Changes to an antibody Fv directed at the POU-specific domain of Pit-1

The target was the POU-specific domain of human pituitary-specific positive transcription factor 1 (Pit-1).

Target sequence: MDSPEIRELEKFANEFKVRRIKLGYTQTNVGEALAAVHGSEFSQTTICRFENLQLSFKNACKLKAILSKWLEEAE

Starting Fv, numbered sequentially along each chain: VH: QVQLVQSGAEVKKPGSSVKVSCKASGYTFSRYLIHWVRQAPGQGLEWIGVISASLDLKAYNQKFKGRATITADKSTSTAYMELSSLRSEDTAVYYCARGGRPIPRPDGFMAVWGQGTLVTVSS VL: QIQLTQSPSSLSASVGDRVTITCSASSSVSYIYWYQQKPGKAPKAWIYKTSNLASGVPSRFSGSGSGTDYTLTISSLQPEDFATYYCQQSSGGSYTFGGGTKVEIK

In silico complex, binder last:
């Protein structure tokens, strides 16, 4: 249904997409950067699914934490 | 100048653990990857794993998963590698090496190496 | 995971000889990195992204290749080039080294 955690995830996914594009990074660039340090489970497809809210809630929350740190380092 | 200085040689018994340190200087520690690589006597180079302190992410060679633990302390600019359940075949020189920045583009080059730490596992 | 096979495993050559070391990958890679290691010393970064010499590397060294087949070439071998050379790849956060090529001066 409608939970605060889901709304926060939706807000972050939209914000991440906007900030990623503003910084000039493709989904592939982000996937490759994370794969360098966390292996093949990160890809363009992973980032795409995150931005489109197509991951499980558990996996989306894990990735949100990682992508938040990624944005801090990229900016 | 970029420098990696490792802890001293260790002699260990089978079944024990070792923790090797790698102190970085001359650059922004958290922004670069740190790799761990080992070399058994007379043998080649073997990758153990990698850490990004800024992303709080790590990856391991599957051979060492479950036995190796790589950590980093940003406040002291020091990376650590701990290997548990030691066996005689773990006798090697252990190196840390500075990799590239994961952002904006990953680079697999290990540009700067520590001096190495000899770990001897004998009964 | 991608395996790297270096050839030859060792070689012996005279000062002034042209030396070529090969590194073959089990599947296509974007780049190969090379390291020089002398006995009792840590490896040194030597060639990055297939063909770029690291700082301080003499111009007699070169790297080339693409896909699965890569080479390190020494155009005129010098006594200080006695060392073991390792290739390395880093596809997808998987890092592997070749077995090394030991270069001995006659």
């Amino acid at each position: 249904m409608d939970s605060p955690e889901i709304r926060e995830l939706e807000k972050f996914a939209n914000e991440f997409k906007v900030r990623r594009i503003k910084l000039g990074y493709t989904q592939t660039n982000v996937g490759e950067a994370l794969a360098a340090v966390h292996g093949s489970e990160f890809s363009q497809t992973t980032i795409c699914r995150f931005e489109n809210l197509q991951l499980s809630f558990k996996n989306a929350c894990k990735l949100k934490a990682i992508l938040s740190k990624w944005l801090e380092e990229a900016e | 100048q970029v420098q990696l200085v490792q802890s001293g040689a260790e002699v260990k018994k089978p079944g024990s653990s070792v923790k090797v340190s790698c102190k970085a200087s001359g650059y922004t520690f958290s922004r670069y990857l740190i790799h761990w690589v080992r070399q058994a006597p007379g043998q080649g180079l073997e990758w153990i794993g990698v850490i990004s302190a800024s992303l709080d992410l790590k990856a391991y060679n599957q051979k060492f998963k479950g036995r190796a633990t790589i950590t980093a302390d940003k406040s002291t600019s020091t990376a650590y590698m701990e290997l548990s359940s030691l066996r005689s075949e773990d006798t090697a020189v252990y190196y840390c090496a500075r990799g590239g920045r994961p952002i904006p583009r990953p680079d697999g080059f290990m540009a700067v190496w520590g001096q190495g730490t000899l770990v001897t596992v004998s009964s | 995971q991608i395996q790297l096979t270096q050839s030859p495993s060792s070689l012996s050559a005279s000062v002034g000889d042209r030396v070529t070391i090969t590194c073959s990958a089990s599947s296509s890679v974007s780049y190969i990195y090379w390291y020089q290691q002398k006995p009792g010393k840590a490896p040194k970064a030597w060639i990055y992204k297939t063909s770029n010499l690291a700082s301080g590397v003499p111009s007699r060294f070169s790297g080339s290749g693409s896909g699965t087949d890569y080479t390190l070439t020494i155009s005129s071998l010098q006594p200080e080039d006695f060392a073991t050379y390792y290739c390395q790849q880093s596809s997808g956060g998987s890092y592997t080294f070749g077995g090394g090529t030991k270069v001995e001066i006659k």

All structures and binding effects here were computed predictions, and experiments might show something different.

Variant 1. VH Leu55 to Glu with VL Gly92 to Met was annotated, by prediction, as strongly affinity-reducing. In the parent, the starting design, VH Leu55 lay against target Lys69 and Trp70, while VL Gly92 only grazed the target. The variant could not be placed reliably. A carboxylate probably suited the tryptophan ring less well than leucine did, although the two changes were not separated. Neither was kept.

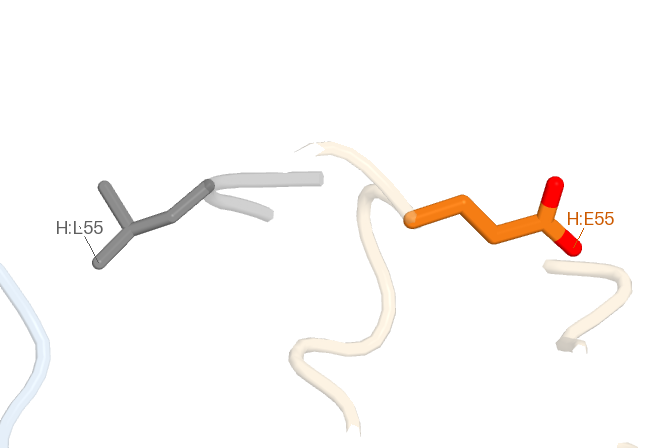
VH Leu55 to Glu, with the old binder laid onto the new pose, the old side chain gray and the new one orange; target residues, blue in close-ups, were too distant to draw. These views use one predicted model apiece and draw its polar contacts as dashes; the text goes by what most predictions agree on, which may be fewer bonds.

Variant 2. VH Leu57 to Ile, VH Pro104 to Leu and VL Gly93 to Trp merited a look because they greatly impaired predicted binding. VH Leu57 had rested on target Val37, His38 and Ile66, and VH Pro104 on target Tyr25. No dependable complex emerged. Tryptophan may have been too bulky beside target Ala35 and Ala36, but any of the three could have been responsible. The parent stood.

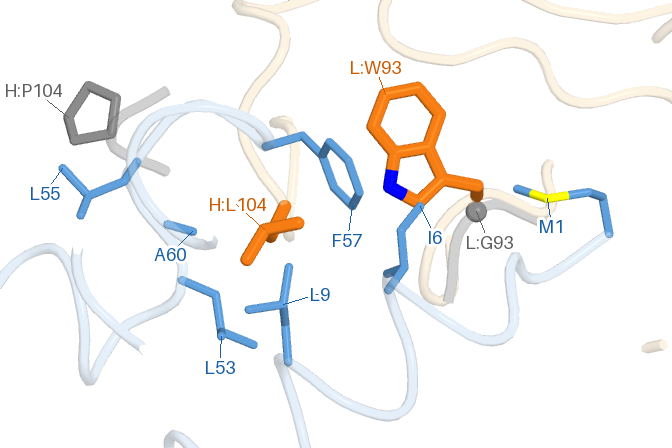
VH Pro104 to Leu and VL Gly93 to Trp, with the old binder laid onto the new pose, near target Ile6, Leu55 and Phe57.

Variant 3. The likely effect of VH Arg31 to Lys, VH Pro102 to Val, VH Ile103 to Val and VL Gly93 to Ala was much stronger predicted binding. The smaller VH Val103 kept the packing on target Trp70, Glu73 and Ala74 and added Tyr25, while VH Val102 brushed target Ala33 and Trp70. New backbone hydrogen bonds joined VL Ala93 to target Ala35 and VH Lys58 to target Val37. A closer overall fit apparently outweighed the lost salt bridge from VH position 31 to target Glu73. All four changes entered the new parent.

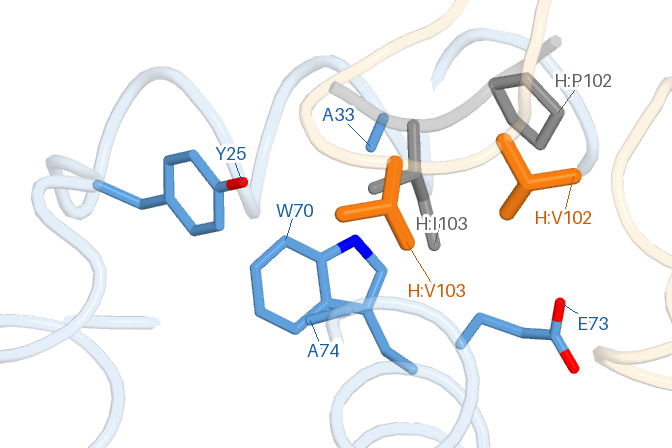
VH Ile103 to Val and Pro102 to Val, with target Tyr25, Ala33, Trp70 and Glu73.

Variant 4. Relative to the parent, VH Leu57 to Tyr, Ala59 to Ile and Arg105 to Ser were predicted to disfavor complex formation severely. The model found no convincing arrangement. Serine could not reproduce the salt bridge from VH Arg105 to target Glu32, and the two larger side chains may have crowded target Val37 and His38. The changes were dropped.

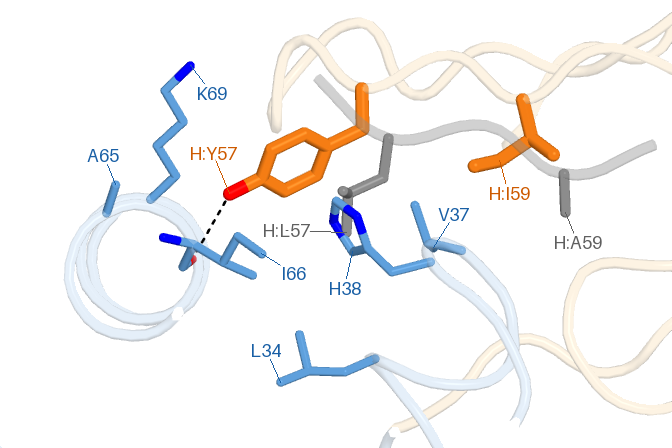
VH Leu57 to Tyr and Ala59 to Ile, with target Val37, His38 and Ile66.

Variant 5. VH Ser52 to Trp, VH Leu57 to Gln, VL Gly92 to Ser and VL Ala93 to Val were classed as sharply affinity-reducing in the model. Both original VH residues had touched target Val37, and the new contacts were uncertain. Added bulk and polarity around that nonpolar side chain offered one plausible explanation. The parent was retained.

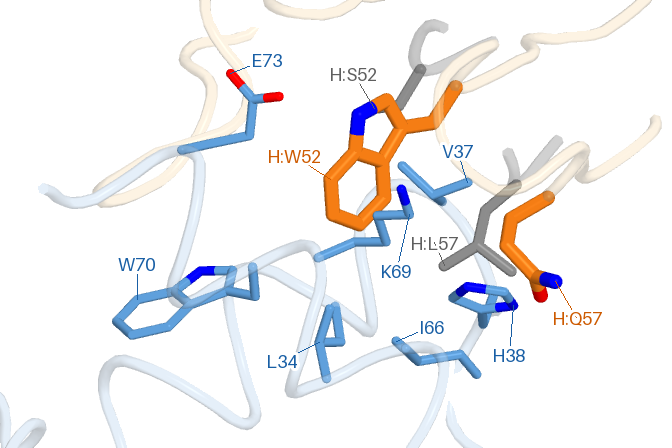
VH Leu57 to Gln and Ser52 to Trp, with target Val37, His38, Ile66 and Trp70.

Variant 6. VH Ser54 to Ala, Lys58 to Leu and Val103 to Pro deserved attention because they badly impaired computed binding. VH Val103 had covered target Tyr25, Trp70, Glu73 and Ala74, and VH Lys58 had bonded through its backbone to target Val37 and His38. Proline restricts the backbone and may have distorted CDR-H3, though there was no trustworthy structure to confirm this. None was carried forward.

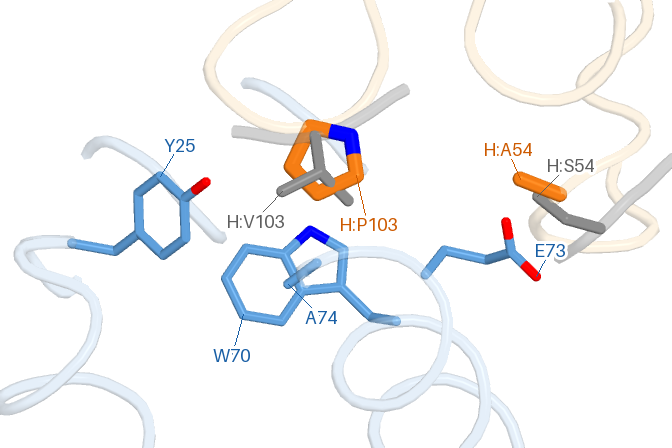
VH Val103 to Pro and Ser54 to Ala, with target Tyr25, Trp70 and Glu73.

Variant 7. The expected effect of VH Ile34 to Met, Ser54 to Gly and Pro104 to Ala was slightly stronger binding. VH position 34 made no steady contact before or after. VH Gly54 gave up packing on target Glu73, which gained a hydrogen bond from VH Ser30 and both a salt bridge and a hydrogen bond from VH Lys31. These gains perhaps just offset the loss of packing on target Tyr25 and of the salt bridge to target Glu32. This variant became the parent.

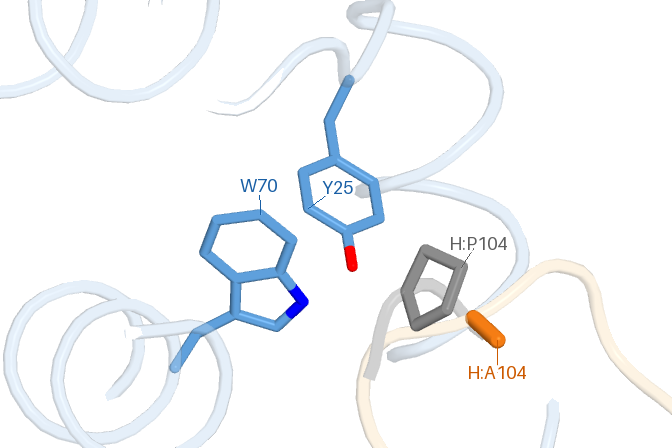
VH Pro104 to Ala, with target Tyr25 and Trp70.

Variant 8. Compared with the parent, VH Leu57 to Lys, VL Ala93 to Asn and VL Tyr95 to Phe seemed to disfavor the modelled complex heavily. Its geometry remained unresolved. Lysine would have brought charge toward nonpolar target Val37 and Ile66, and phenylalanine lacked the hydroxyl for a hydrogen bond to the backbone of target Ala36. All three were discarded.

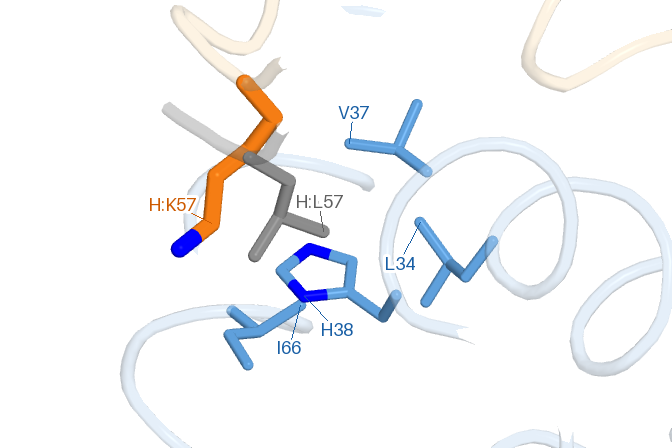
VH Leu57 to Lys, with target Leu34, Val37, His38 and Ile66.

Variant 9. VH Ala59 to Ser, VH Pro106 to Ser and VL Gly92 to Met were annotated as roughly neutral for predicted affinity. VH Ser59 hydrogen-bonded to the backbone of target Val37, and VL Met92 reached target Gly39 and Ser40. However, VH position 106 lost its packing on target Glu32, as did VH Ser52 on target Val37. Gains and losses apparently cancelled, and the parent stayed. The tolerance of VL Met92 here pointed to VH Glu55 as the likelier problem in variant 1.

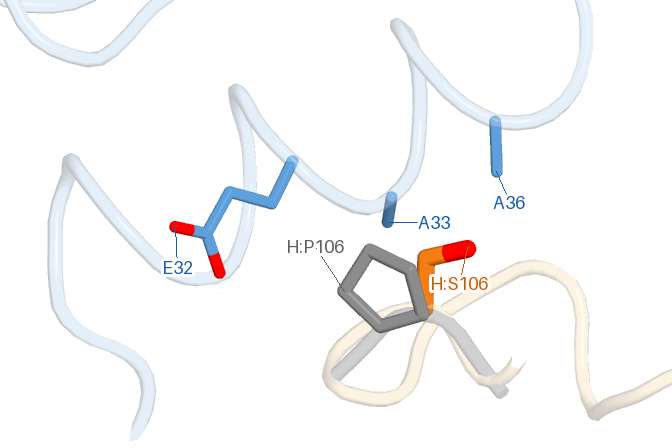
VH Pro106 to Ser, with target Glu32, Ala33 and Ala36.

Variant 10. VH Ala59 to Val with VL Ala93 to Leu was worth examining because it greatly weakened predicted binding. VH Ala59 had lightly touched target Val37 and His38, and VL Ala93 had shared a backbone hydrogen bond with target Ala35. No reliable pose remained, possibly because such close approaches left no room for branched side chains. The pair was rejected.

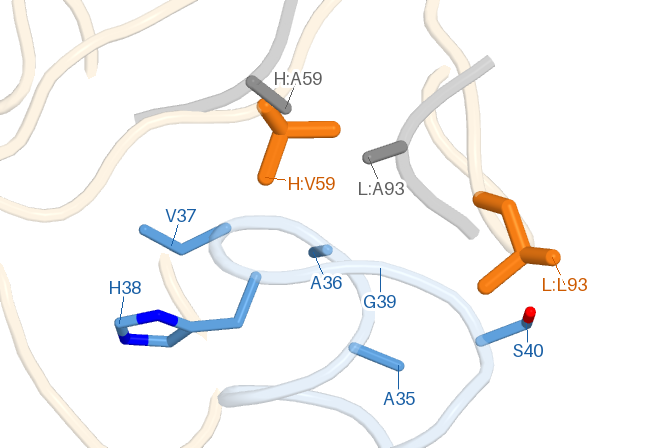
VL Ala93 to Leu and VH Ala59 to Val, with target Ala35 through Ser40.

Variant 11. The likely result of VH Lys58 to Thr and Ala104 to Pro was that modelled binding became neither stronger nor weaker. The restored proline settled on target Tyr25 and Asn29, VH Val103 regained target Tyr25, and VH Thr58 and Ala59 made backbone hydrogen bonds to target His38 and Val37, respectively. Packing lost by VH Val102 on target Glu73 and by VH Pro106 on target Glu32 may have balanced these gains. The parent was unchanged.

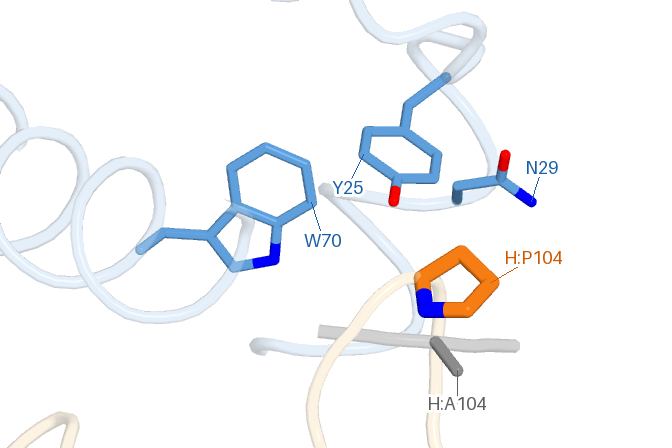
VH Ala104 to Pro, with target Tyr25, Asn29 and Trp70.

Variant 12. Against the parent, VH Leu55 to Glu, Leu57 to Trp and Arg105 to Tyr were computed to disfavor association strongly. The two leucines had covered target Val37, His38, Ile66, Lys69 and Trp70, whereas VH Arg105 made only glancing contact. The variant had no well-defined placement, plausibly because charge and bulk disrupted the leucine patch. It was set aside.

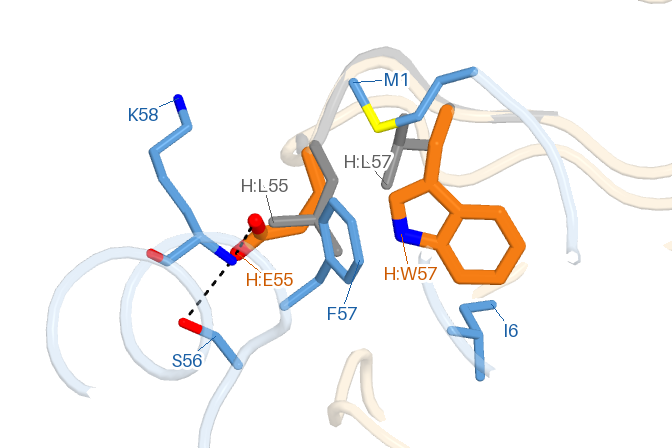
VH Leu55 to Glu and Leu57 to Trp, with the old binder laid onto the new pose, near target Met1, Ile6 and Phe57.

Variant 13. VH Leu33 to Ile with VH Ala104 to Pro was classed, by prediction, as affinity-enhancing. Proline again met target Tyr25 and Asn29, with the same surrounding gains and losses as in variant 11, and isoleucine lay against target Val37 as leucine had. Since variant 11 was neutral, either VH Ile33 probably fitted better or VH Thr58 had masked a benefit of proline. The contacts did not settle which. Both changes passed into the new parent.

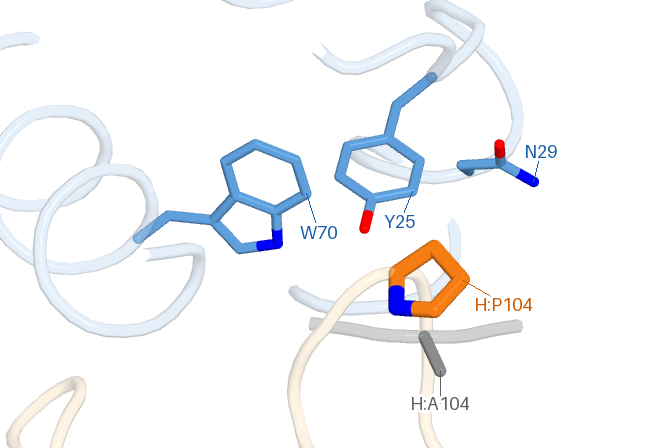
VH Ala104 to Pro, beside target Tyr25, Asn29 and Trp70.

Variant 14. VH Ser30 to Thr and Lys58 to Ala merited a look because they scarcely moved predicted binding. Threonine preserved the hydrogen bond to target Glu73, and alanine preserved those to target Val37 and His38. VH position 58 bonded through its backbone, which presumably made the lysine side chain dispensable. The parent was kept.

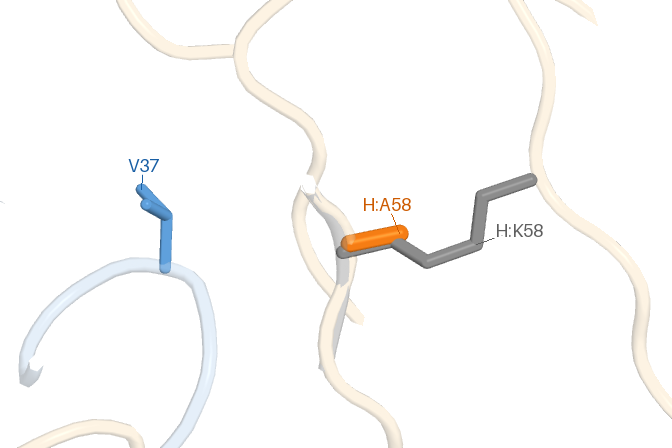
VH Lys58 to Ala, with target Val37.

Variant 15. The expected effect of VH Ser30 to Lys, VH Leu55 to Val, VH Val102 to Ile and VL Ala93 to Gln was far weaker binding. The new contacts could not be assigned with confidence. Valine may have been too short to replace leucine on target Lys69 and Trp70, glutamine too large beside target Ala35, or lysine a poor substitute for serine at target Glu73. None was adopted.

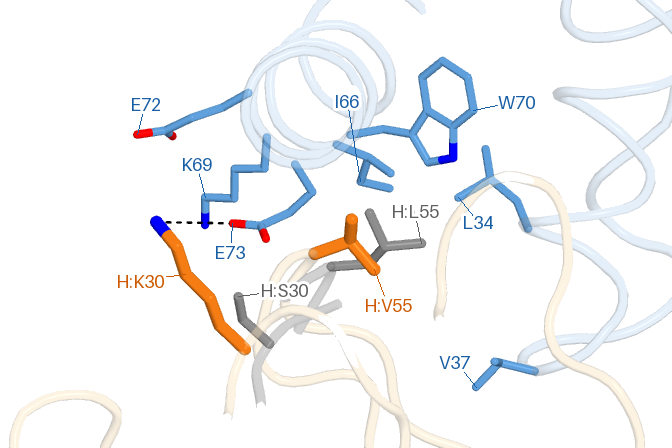
VH Leu55 to Val and Ser30 to Lys, with target Lys69, Trp70 and Glu73.

Variant 16. Relative to the parent, VH Lys31 to Arg, VH Val103 to Phe and VL Ala93 to Gly seemed to disfavor the predicted complex. VH Phe103 touched the same four target residues as valine, and VL Gly93 kept the backbone bond to target Ala35. However, target Glu73 lost its salt bridge to VH position 31 and its hydrogen bond to VH Ser30. Target Lys69 lost its salt bridge to VH Asp56 and lay near the like charge of VH Lys74. Poorer charge pairing was the probable cost, and the parent remained.

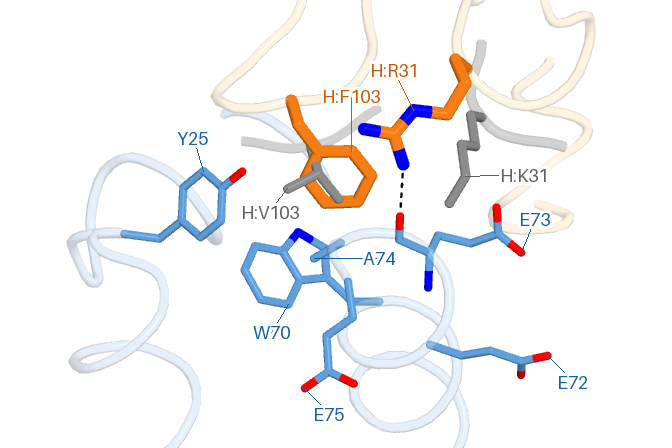
VH Val103 to Phe and Lys31 to Arg, with target Tyr25, Trp70 and Glu73.

Variant 17. VH Lys31 to His, Leu57 to Gln and Pro106 to Gln were annotated as strongly reducing computed affinity. No credible binding mode was found. Histidine, being mostly uncharged, would poorly replace lysine opposite target Glu73. The glutamines put polar groups where nonpolar ones had met target Ala33, Ala36, Val37 and Ile66, probably adding to the penalty. The changes were dropped.

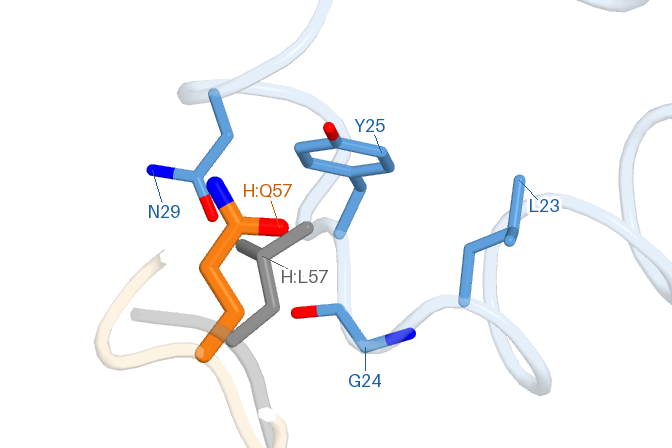
VH Leu57 to Gln, with the old binder laid onto the new pose, near target Leu23, Tyr25 and Asn29.

Variant 18. VL Ala93 to Ser and Tyr95 to Thr deserved attention because they impaired predicted binding. Serine kept the backbone bond to target Ala35 and added packing on Ala36. The short threonine lost tyrosine's hydrogen bond to target Ala36, and the salt bridge from VH Asp56 to target Lys69 also disappeared. These losses were the likelier cause, though neither change was tested alone. The parent stood.

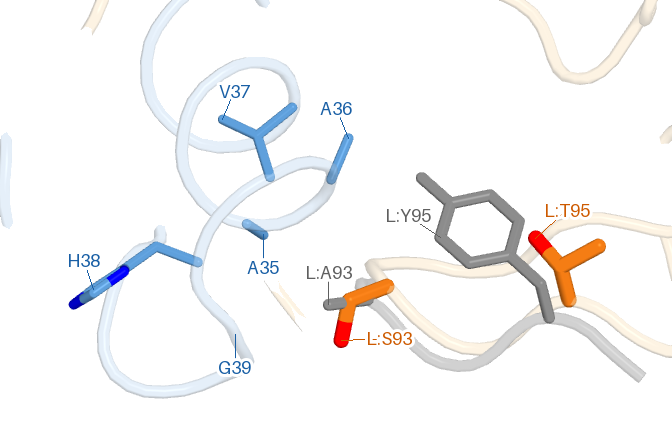
VL Ala93 to Ser and Tyr95 to Thr, with target Ala35 through Gly39.

The best design was variant 13, predicted to bind far better than the start. It carried VH Lys31, Ile33, Met34, Gly54, Val102 and Val103 and VL Ala93, with VH Pro104 restored.

Final sequence: VH: QVQLVQSGAEVKKPGSSVKVSCKASGYTFSKYIMHWVRQAPGQGLEWIGVISAGLDLKAYNQKFKGRATITADKSTSTAYMELSSLRSEDTAVYYCARGGRVVPRPDGFMAVWGQGTLVTVSS VL: QIQLTQSPSSLSASVGDRVTITCSASSSVSYIYWYQQKPGKAPKAWIYKTSNLASGVPSRFSGSGSGTDYTLTISSLQPEDFATYYCQQSSGASYTFGGGTKVEIK

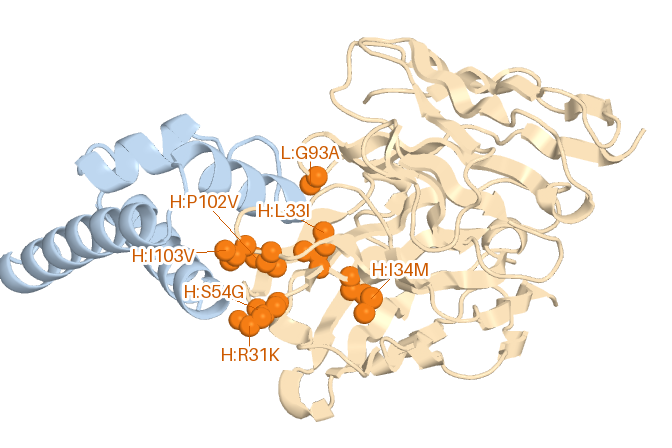
The whole final complex, with the target pale blue, the binder pale orange and side chains that differ from the start as orange spheres.

The predictions favored moderately sized nonpolar side chains on the target's helices: VH Ile33 and Leu57 around target Val37, VH Leu55 and Val103 on target Trp70, and VH Pro104 at target Asn29 and the nearby loop residue Tyr25. Complementary charges surrounded this core, with VH Lys31, aided by Ser30, opposite target Glu73, VH Asp56 opposite target Lys69, and VH Arg105 opposite target Glu32. Along target Ala35 to His38, the models favored backbone hydrogen bonds from VH positions 58 and 59 and VL position 93, small residues at the latter two, and the long reach of the VL Tyr95 hydroxyl.

The predictions argued against replacing VH Leu55 or Leu57, or placing anything larger than serine at VH position 59 or VL position 93, since every variant that did so fared far worse. Because changes always came in groups, these preferences remained inferences from recurring patterns.